Designing a minibinder against alkylmercury lyase

The binder covers a patch of loops and short strands on a Streptomycetaceae alkylmercury lyase, including a cysteine-bearing loop near the start of the chain. It has 94 residues and meets this surface mainly with its second and third helices. All structures and effects on binding here come from computer prediction, with nothing measured.

Target: MRITVLTVPECPNAPLALERITAALAGRTPKVELVEVHDQEQAAEHGMTGSPTILLDGVDLFPPAGAAASVSCRLYRDADGTVAGAPSVAALREAFTGAGRAETRAPANCSPP

Starting binder: MSREEYIRLLRRLARKTRRAKMSEKARQETLTYVMAIIWALKVNPSLEQLQYDLENIRDHMELSRPKLGKFPVFREAMEILERALEEFDPANHQ

The predicted pose of the binder on its target:
Amino acid sequence: MRITVLTVPECPNAPLALERITAALAGRTPKVELVEVHDQEQAAEHGMTGSPTILLDGVDLFPPAGAAASVSCRLYRDADGTVAGAPSVAALREAFTGAGRAETRAPANCSPP
Amino acid sequence: MSREEYIRLLRRLARKTRRAKMSEKARQETLTYVMAIIWALKVNPSLEQLQYDLENIRDHMELSRPKLGKFPVFREAMEILERALEEFDPANHQ
């Protein structure tokens, strides 16, 4: 299991995302990699649809509907409608658990044009 | 107005929001939006990319309006965003 956090340099929400990822892992120690993305071309190459974007084994954990690659802030909305610059610990925990259950399935690779 | 001038307005609004009479949850949500607008203005070199990101922020703020629209600082953030959308519209710079 490999977690990739795509960010722009000095992103104000990257520390929040890393803190919440650590909490959601609950002592598990998968590879966590921070990848800096500097421009629109790199965002498209890495699949960053706003900073931060969180990939599990290369797949966006919170795929946005129809989003284009972007170097701006990514907004995350919780089930109760609360907006933040990173997913909640609960959402991350569920996504990590769901990925474990889906490991026998190939995830759908949505590659919009 | 220049992007830097909008950023200065938004930083003053962030200071107002930190002092505003509102729940901490509502304050942090409003600050999240204010910071997102600031960042969009700072990092997008093209007006097309800026327009895309600002429109996305506006759509999110519209979903929050039933809960946050009662707060003057949230309404001010929306007003500044709408001004920036008009100011930096690629169609106005052809």
């Amino acid at each position: 299991m490999r977690i990739t956090v795509l960010t722009v340099p000095e992103c104000p929400n990257a520390p929040l995302a890393l803190e919440r990822i650590t909490a959601a892992l609950a002592g598990r120690t998968p590879k966590v990699e921070l990848v800096e993305v500097h421009d629109q071309e790199q965002a498209a190459e890495h699949g960053m649809t706003g900073s931060p974007t969180i990939l599990l084994d290369g797949v966006d954990l919170f795929p946005p509907a129809g989003a284009a690659a972007s170097v701006s802030c990514r907004l995350y909305r919780d089930a109760d409608g609360t907006v933040a610059g990173a997913p909640s610990v609960a959402a991350l925990r569920e996504a990590f658990t769901g990925a474990g259950r889906a490991e026998t399935r190939a995830p759908a690779n949505c590659s919009p044009p | 107005m220049s992007r830097e001038e909008y950023i200065r307005l938004l930083r003053r609004l962030a200071r107002k929001t930190r002092r505003a009479k509102m729940s901490e949850k509502a304050r942090q949500e409003t600050l999240t939006y204010v910071m997102a607008i600031i960042w969009a203005l700072k990092v997008n070199p093209s007006l097309e990319q800026l327009q895309y990101d600002l429109e996305n922020i506006r759509d999110h703020m519209e979903l929050s309006r039933p809960k946050l629209g009662k707060f003057p600082v949230f309404r001010e953030a929306m007003e500044i965003l709408e001004r920036a959308l008009e100011e930096f519209d690629p169609a106005n710079h052809q």

Each round mutates the binder and compares it with the baseline, the best design so far. Mutations come in pairs, so neither can be judged alone.

Round 1. Do Trp39Tyr and Gln49Asn strengthen binding?

Result: No, predicted binding gets weaker. In helix 2, Trp39 lies against target Val8, Glu10, Cys11, Pro12 and Cys73. Tyrosine keeps most of this and hydrogen bonds to the Glu10 backbone. In helix 3, the shorter Asn49 hardly reaches target Gln40, which Gln49 rests against. That lost reach, or a more polar ring at 39, may be the cost.

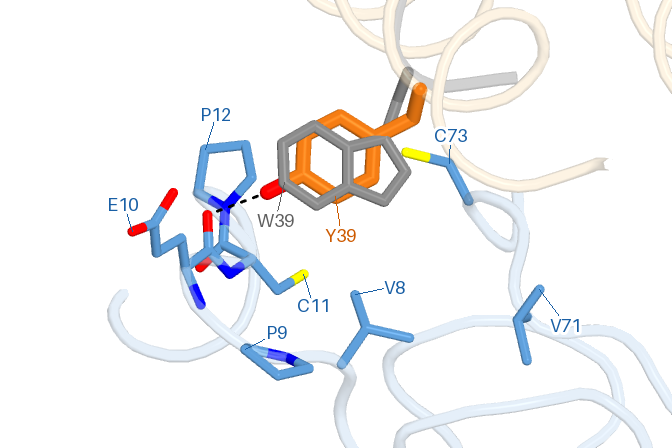
Trp39Tyr near target Glu10, Pro12 and Cys73, with the old side chain gray, the new one orange and target residues blue. The close-ups each come from a single predicted structure, whose polar contacts are dashed; a bond that most other predictions lack is treated as absent in the text.

Round 2. Which way do Glu29Lys and Ala36Tyr shift affinity?

Result: Downward; predicted affinity drops sharply, and the binder finds no reliable placement. Both sites are in helix 2. Glu29 touches target Thr82 and hydrogen bonds to the Val83 backbone, where lysine cannot accept a hydrogen bond. Ala36 only grazes target Cys73 and Leu75, but may lack room for a ring.

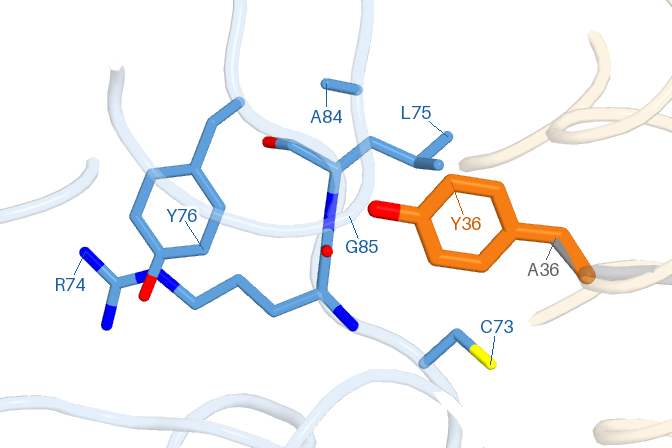
Ala36Tyr overlaid on the baseline pose, near target Cys73, Arg74 and Leu75.

Round 3. Would the Trp39Asn, Leu63Thr variant bind weaker than the baseline, or stronger?

Result: Weaker, by prediction. Of the tryptophan's target partners, Asn39 keeps only Cys73, and a polar amide may suit this largely nonpolar spot poorly. In helix 3, Thr63 trades leucine's packing against target Arg77 for a hydrogen bond, while binder His60 loses one to that arginine.

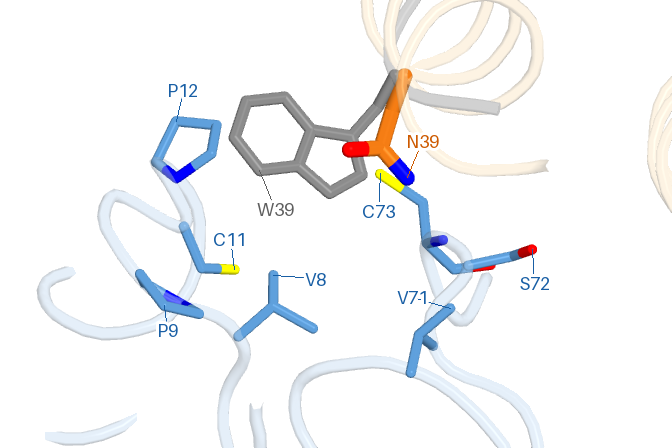
Trp39Asn near target Val8, Pro12 and Cys73.

Round 4. Keep or cut Lys25Tyr and Tyr33Arg?

Result: Cut; modelled binding is far worse, with the binder's position left uncertain. In helix 2, Lys25 forms a salt bridge with target Asp80 and a hydrogen bond with Thr82. Tyr33 covers target Leu75 and Val83 and hydrogen bonds to Arg77. Arginine at 33 plausibly brings unwelcome positive charge to those nonpolar and basic neighbors.

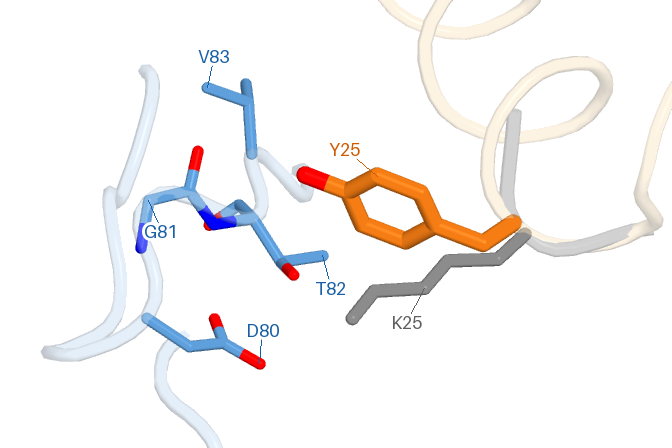
Lys25Tyr overlaid on the baseline pose, near target Asp80 and Thr82.

Round 5. Are Glu29Leu and Asp53Asn a gain in affinity?

Result: No, computed affinity falls steeply, and no dependable complex emerges. Leucine's side chain cannot reproduce Glu29's hydrogen bond to the target backbone. Asp53, in helix 3, bonds to target Ser70 and Ser72, which asparagine could also do, so suspicion leans toward position 29.

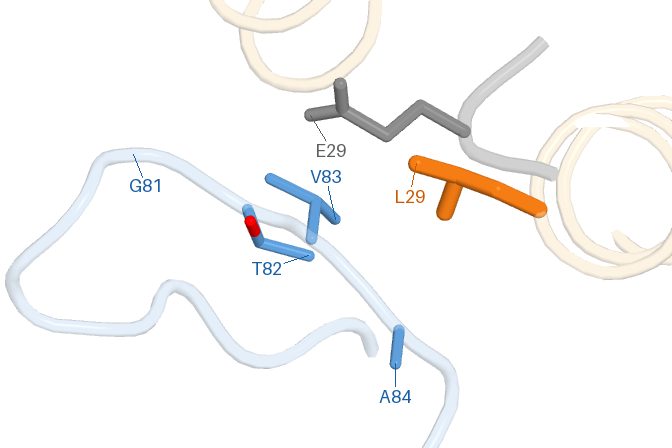
Glu29Leu near target Thr82, Val83 and Ala84.

Round 6. Do Lys25Arg and Ile57Glu strengthen binding?

Result: No, predicted binding gets much weaker, without a settled arrangement. Arginine retains the positive charge that faces target Asp80, though it is bulkier. Ile57, in helix 3, just brushes target Leu75, and placing a carboxylate beside that leucine may be costly.

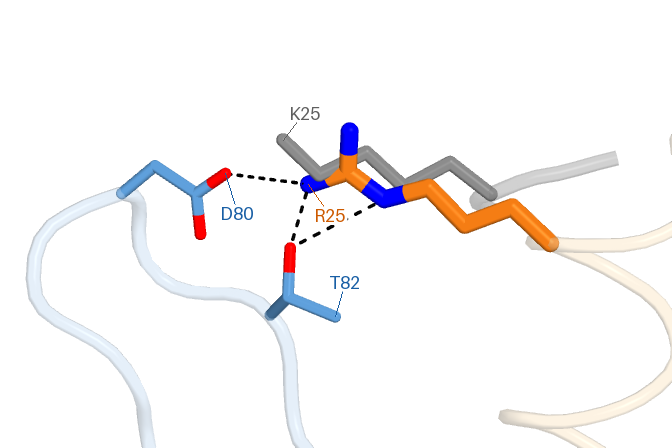
Lys25Arg near target Asp80 and Thr82.

Round 7. In which direction do Glu29Arg and Asp53Gln move affinity?

Result: Downward, and a long way in the prediction, which cannot place the binder with confidence. Arginine replaces the hydrogen-bond acceptor facing target Val83 with a donor. Glutamine is longer than Asp53 and may fit target Ser70 and Ser72 less well.

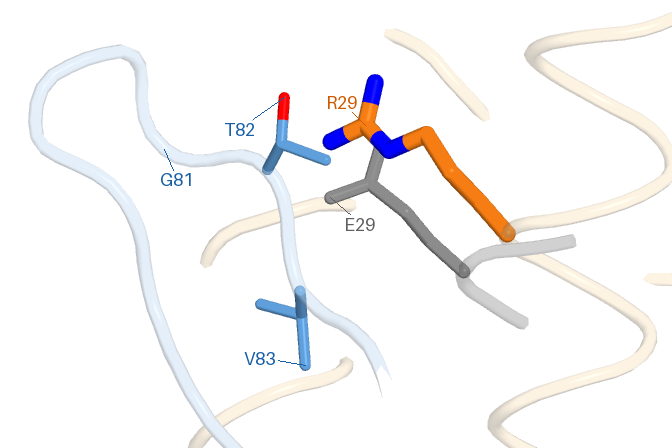
Glu29Arg near target Gly81, Thr82 and Val83.

Round 8. Would the Glu29Phe, Tyr33Glu variant bind weaker or stronger?

Result: Much weaker, as modelled, and how it sits is unclear. The ring and the acid effectively swap places. Probably both are mismatched, since phenylalanine offers the target Val83 backbone no polar partner and glutamate makes a poor cover for target Leu75 and Val83.

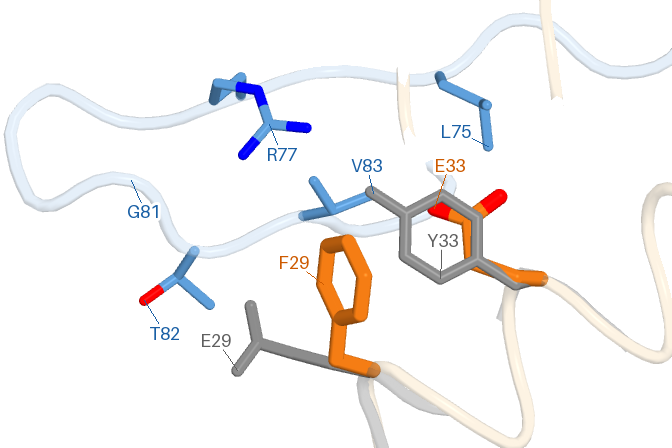
Tyr33Glu and Glu29Phe overlaid on the baseline pose, near target Leu75, Arg77, Thr82 and Val83.

Round 9. What is the call on Glu29Leu and Ala36Gly: keep or cut?

Result: Cut; expected binding worsens greatly, and no trustworthy docking appears. Leucine again removes the carboxylate facing target Val83. Glycine takes away the methyl group near target Cys73 and Leu75 and may also loosen helix 2.

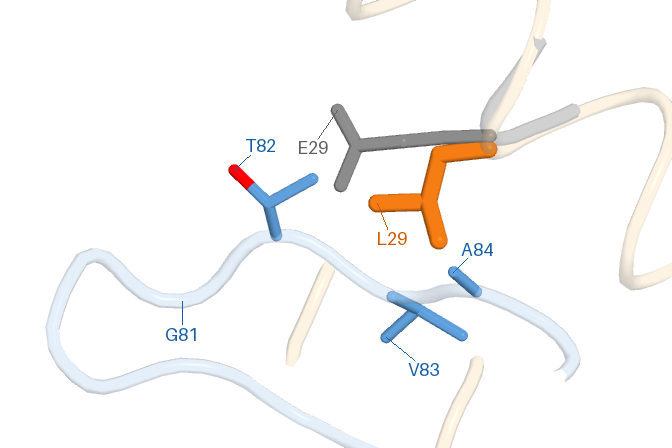
Glu29Leu overlaid on the baseline pose, near target Thr82, Val83 and Ala84.

Round 10. Do Lys25Tyr and Glu29Trp amount to an affinity gain?

Result: No, they greatly reduce predicted affinity and leave the complex ill defined. Two flexible polar residues, a helical turn apart and both touching target Thr82, become bulky rings. These may crowd the strand while giving up its hydrogen bonds.

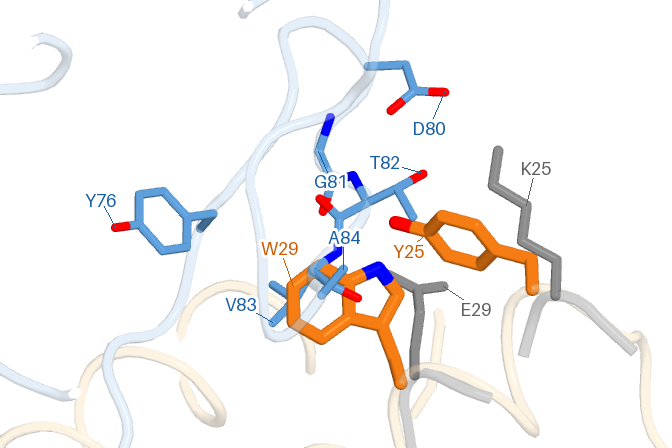
Glu29Trp and Lys25Tyr overlaid on the baseline pose, near target Asp80, Thr82 and Val83.

Round 11. Do Lys25Gln and Ile57Phe strengthen binding?

Result: Yes, predicted binding strengthens, and both carry forward into a new baseline. Gln25 loses the salt bridge to target Asp80 but keeps the hydrogen bond and contact with Thr82, so the bridge appears dispensable. Phe57 rests against target Leu75, which isoleucine scarcely reached, plausibly filling a nonpolar gap. Binder Glu29 and Ala36 also gain packing, against target Val83 and Cys73 respectively.

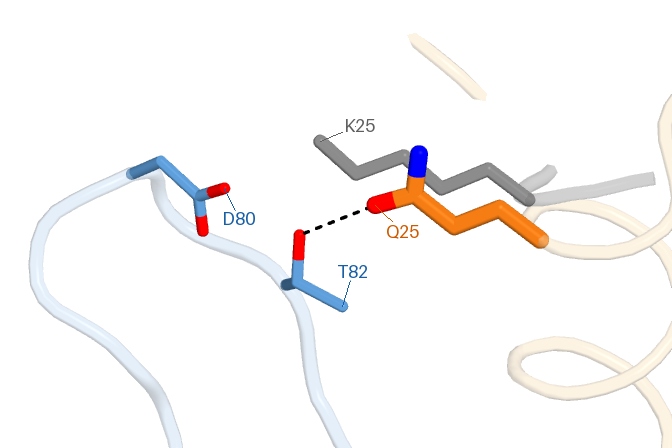
Lys25Gln near target Asp80 and Thr82.

Round 12. Which way do His60Leu and Ser64Lys shift affinity?

Result: Downward; computed affinity plunges, and the binder has no clear seat. In helix 3, His60 touches target Leu75 and hydrogen bonds to Arg77 through both side chain and backbone. Leucine lacks its flat ring. Ser64 lies at the fringe of target Arg77, where lysine could be repelled.

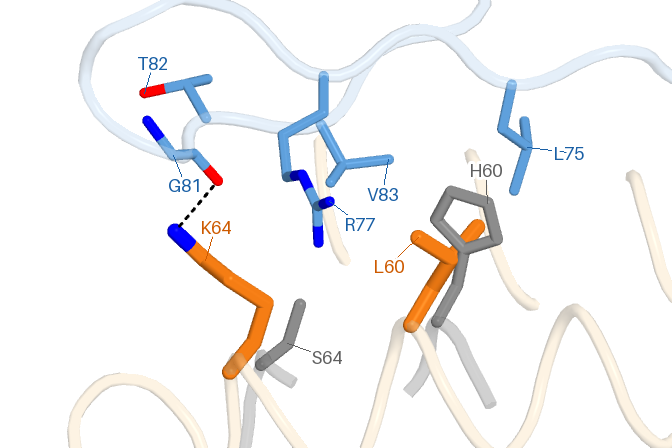
His60Leu and Ser64Lys near target Leu75, Arg77 and Val83.

Round 13. Would the Trp39Met, His60Trp variant bind weaker or stronger?

Result: Stronger, according to the prediction, and it becomes the baseline. Trp60 gives up histidine's side-chain hydrogen bond but keeps the backbone one, and spreads across target Leu75, Tyr76, Arg77 and Val83. Met39 stays nonpolar and retains target Cys73, while losing Glu10 and Pro12. The broader cover at 60 may outweigh that loss.

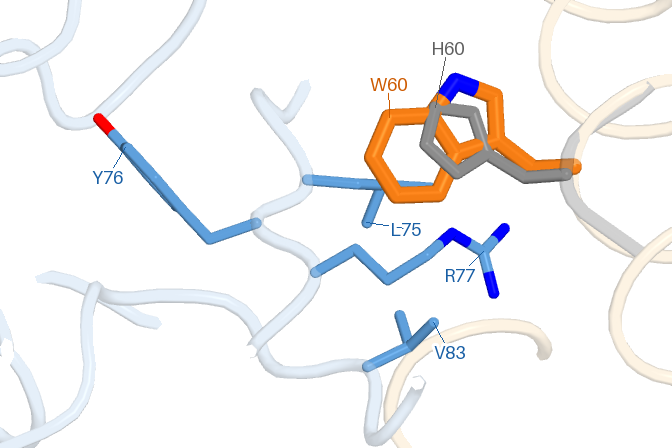
His60Trp near target Leu75, Tyr76, Arg77 and Val83.

Round 14. Keep or cut Asp53Asn and Ser64Asp?

Result: Keep; modelled binding improves, and both join the baseline. Asp64 turns a marginal contact with target Arg77 into a salt bridge. Asn53 hydrogen bonds to target Ser70 and Ser72, where aspartate in the preceding baseline held only Ser72. Binder Lys67 now bonds to the target Gly81 backbone, though close to Arg77's like charge. Asn53 is tolerated here, which points further toward Leu29 as the problem in round 5.

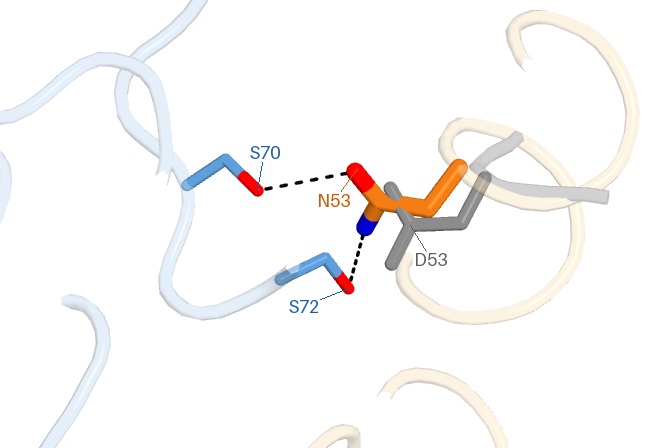
Asp53Asn near target Ser70 and Ser72.

Round 15. Are Asp64Gln and Lys67Tyr a gain in affinity?

Result: No, expected affinity is far lower, and the binding geometry becomes uncertain. Tyrosine removes the positive charge near target Arg77 but may lose lysine's bond to the Gly81 backbone. Neutral Gln64 cannot form the salt bridge. Those losses probably outweigh any relief from repulsion.

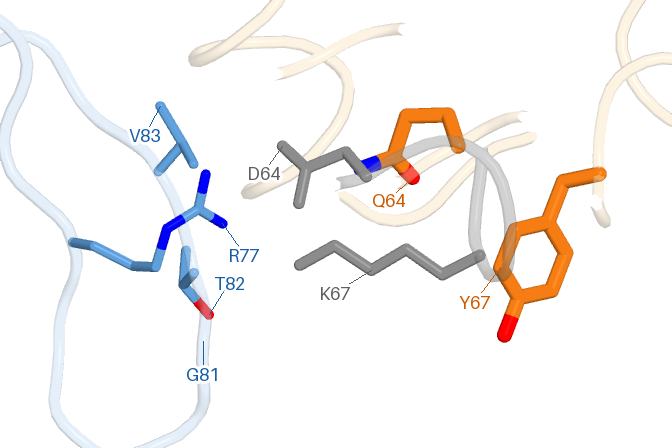
Lys67Tyr and Asp64Gln overlaid on the baseline pose, near target Arg77 and Gly81.

Round 16. Do Glu29Met and Tyr33Trp strengthen binding?

Result: No, predicted binding gets much weaker. Met29 still touches target Thr82 and Val83, and Trp33 covers target Leu75 and Val83 as tyrosine does. However, the hydrogen bond to the Val83 backbone disappears, suggesting that packing cannot replace it. Binder Gln25, Asn53 and Phe57 also lose contacts.

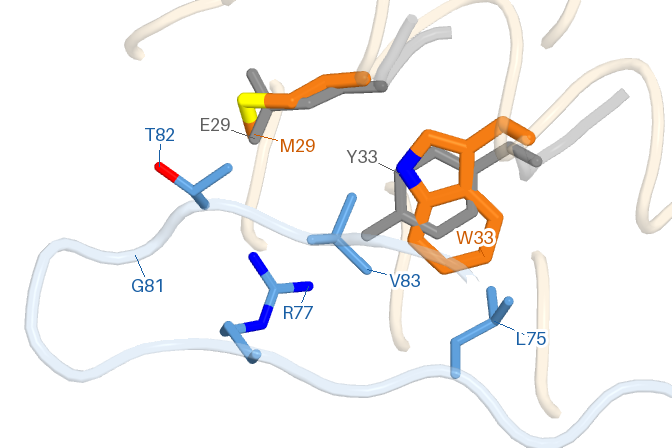
Glu29Met and Tyr33Trp near target Leu75, Thr82 and Val83.

Round 17. In which direction do Ala36Met and Gln49Thr move affinity?

Result: Downward; computed affinity drops heavily. Met36 reaches beyond target Cys73 to Arg74 and Leu75, but binder Asn53 loses its bond to target Ser70, and binder Trp60 its backbone bond to target Arg77. The larger residue may wedge the surfaces apart. Thr49 also loses hold of target Gln40.

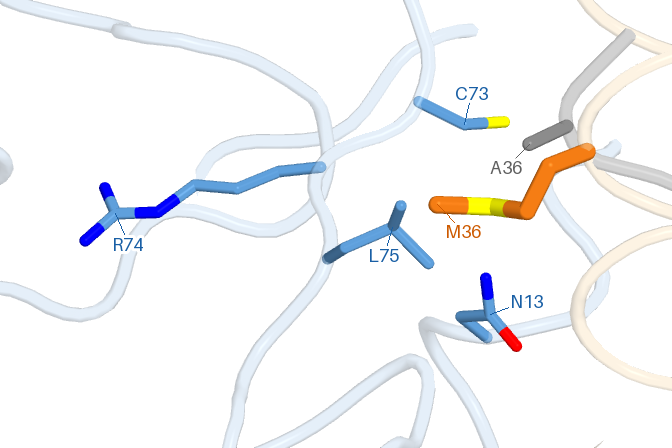
Ala36Met near target Cys73, Arg74 and Leu75.

The best design is the round 14 baseline, carrying Lys25Gln, Trp39Met, Asp53Asn, Ile57Phe, His60Trp and Ser64Asp. It is predicted to bind far better than the start, with a confidently modelled interface.

Final binder: MSREEYIRLLRRLARKTRRAKMSEQARQETLTYVMAIIMALKVNPSLEQLQYNLENFRDWMELDRPKLGKFPVFREAMEILERALEEFDPANHQ

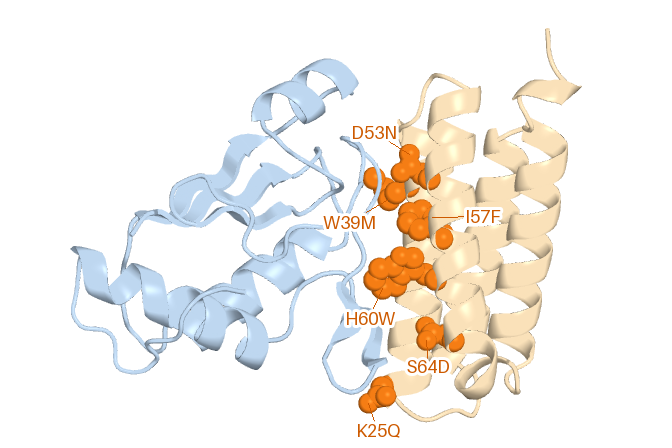
The whole final complex, with the target pale blue, the binder pale orange and side chains that differ from the start as orange spheres.

The predictions favor a nonpolar center ringed by polar contacts. Binder Tyr33, Phe57 and Trp60 gather around target Leu75, with small Ala36 and nonpolar Met39 against target Cys73. Around them, binder Gln25 bonds to target Thr82, Glu29 to the Val83 backbone, and Asn53 to Ser70 and Ser72. Binder Gln49 reaches target Gln40, and an acid at 64 pairs with target Arg77.

Although paired mutations leave individual causes uncertain, the predictions most consistently favor keeping Glu29, since every variant replacing it fares far worse. They also argue against charges at binder positions 33 and 57, rings at 25, either bulk or glycine at 36, shorter side chains at 49, and a positive charge at 64.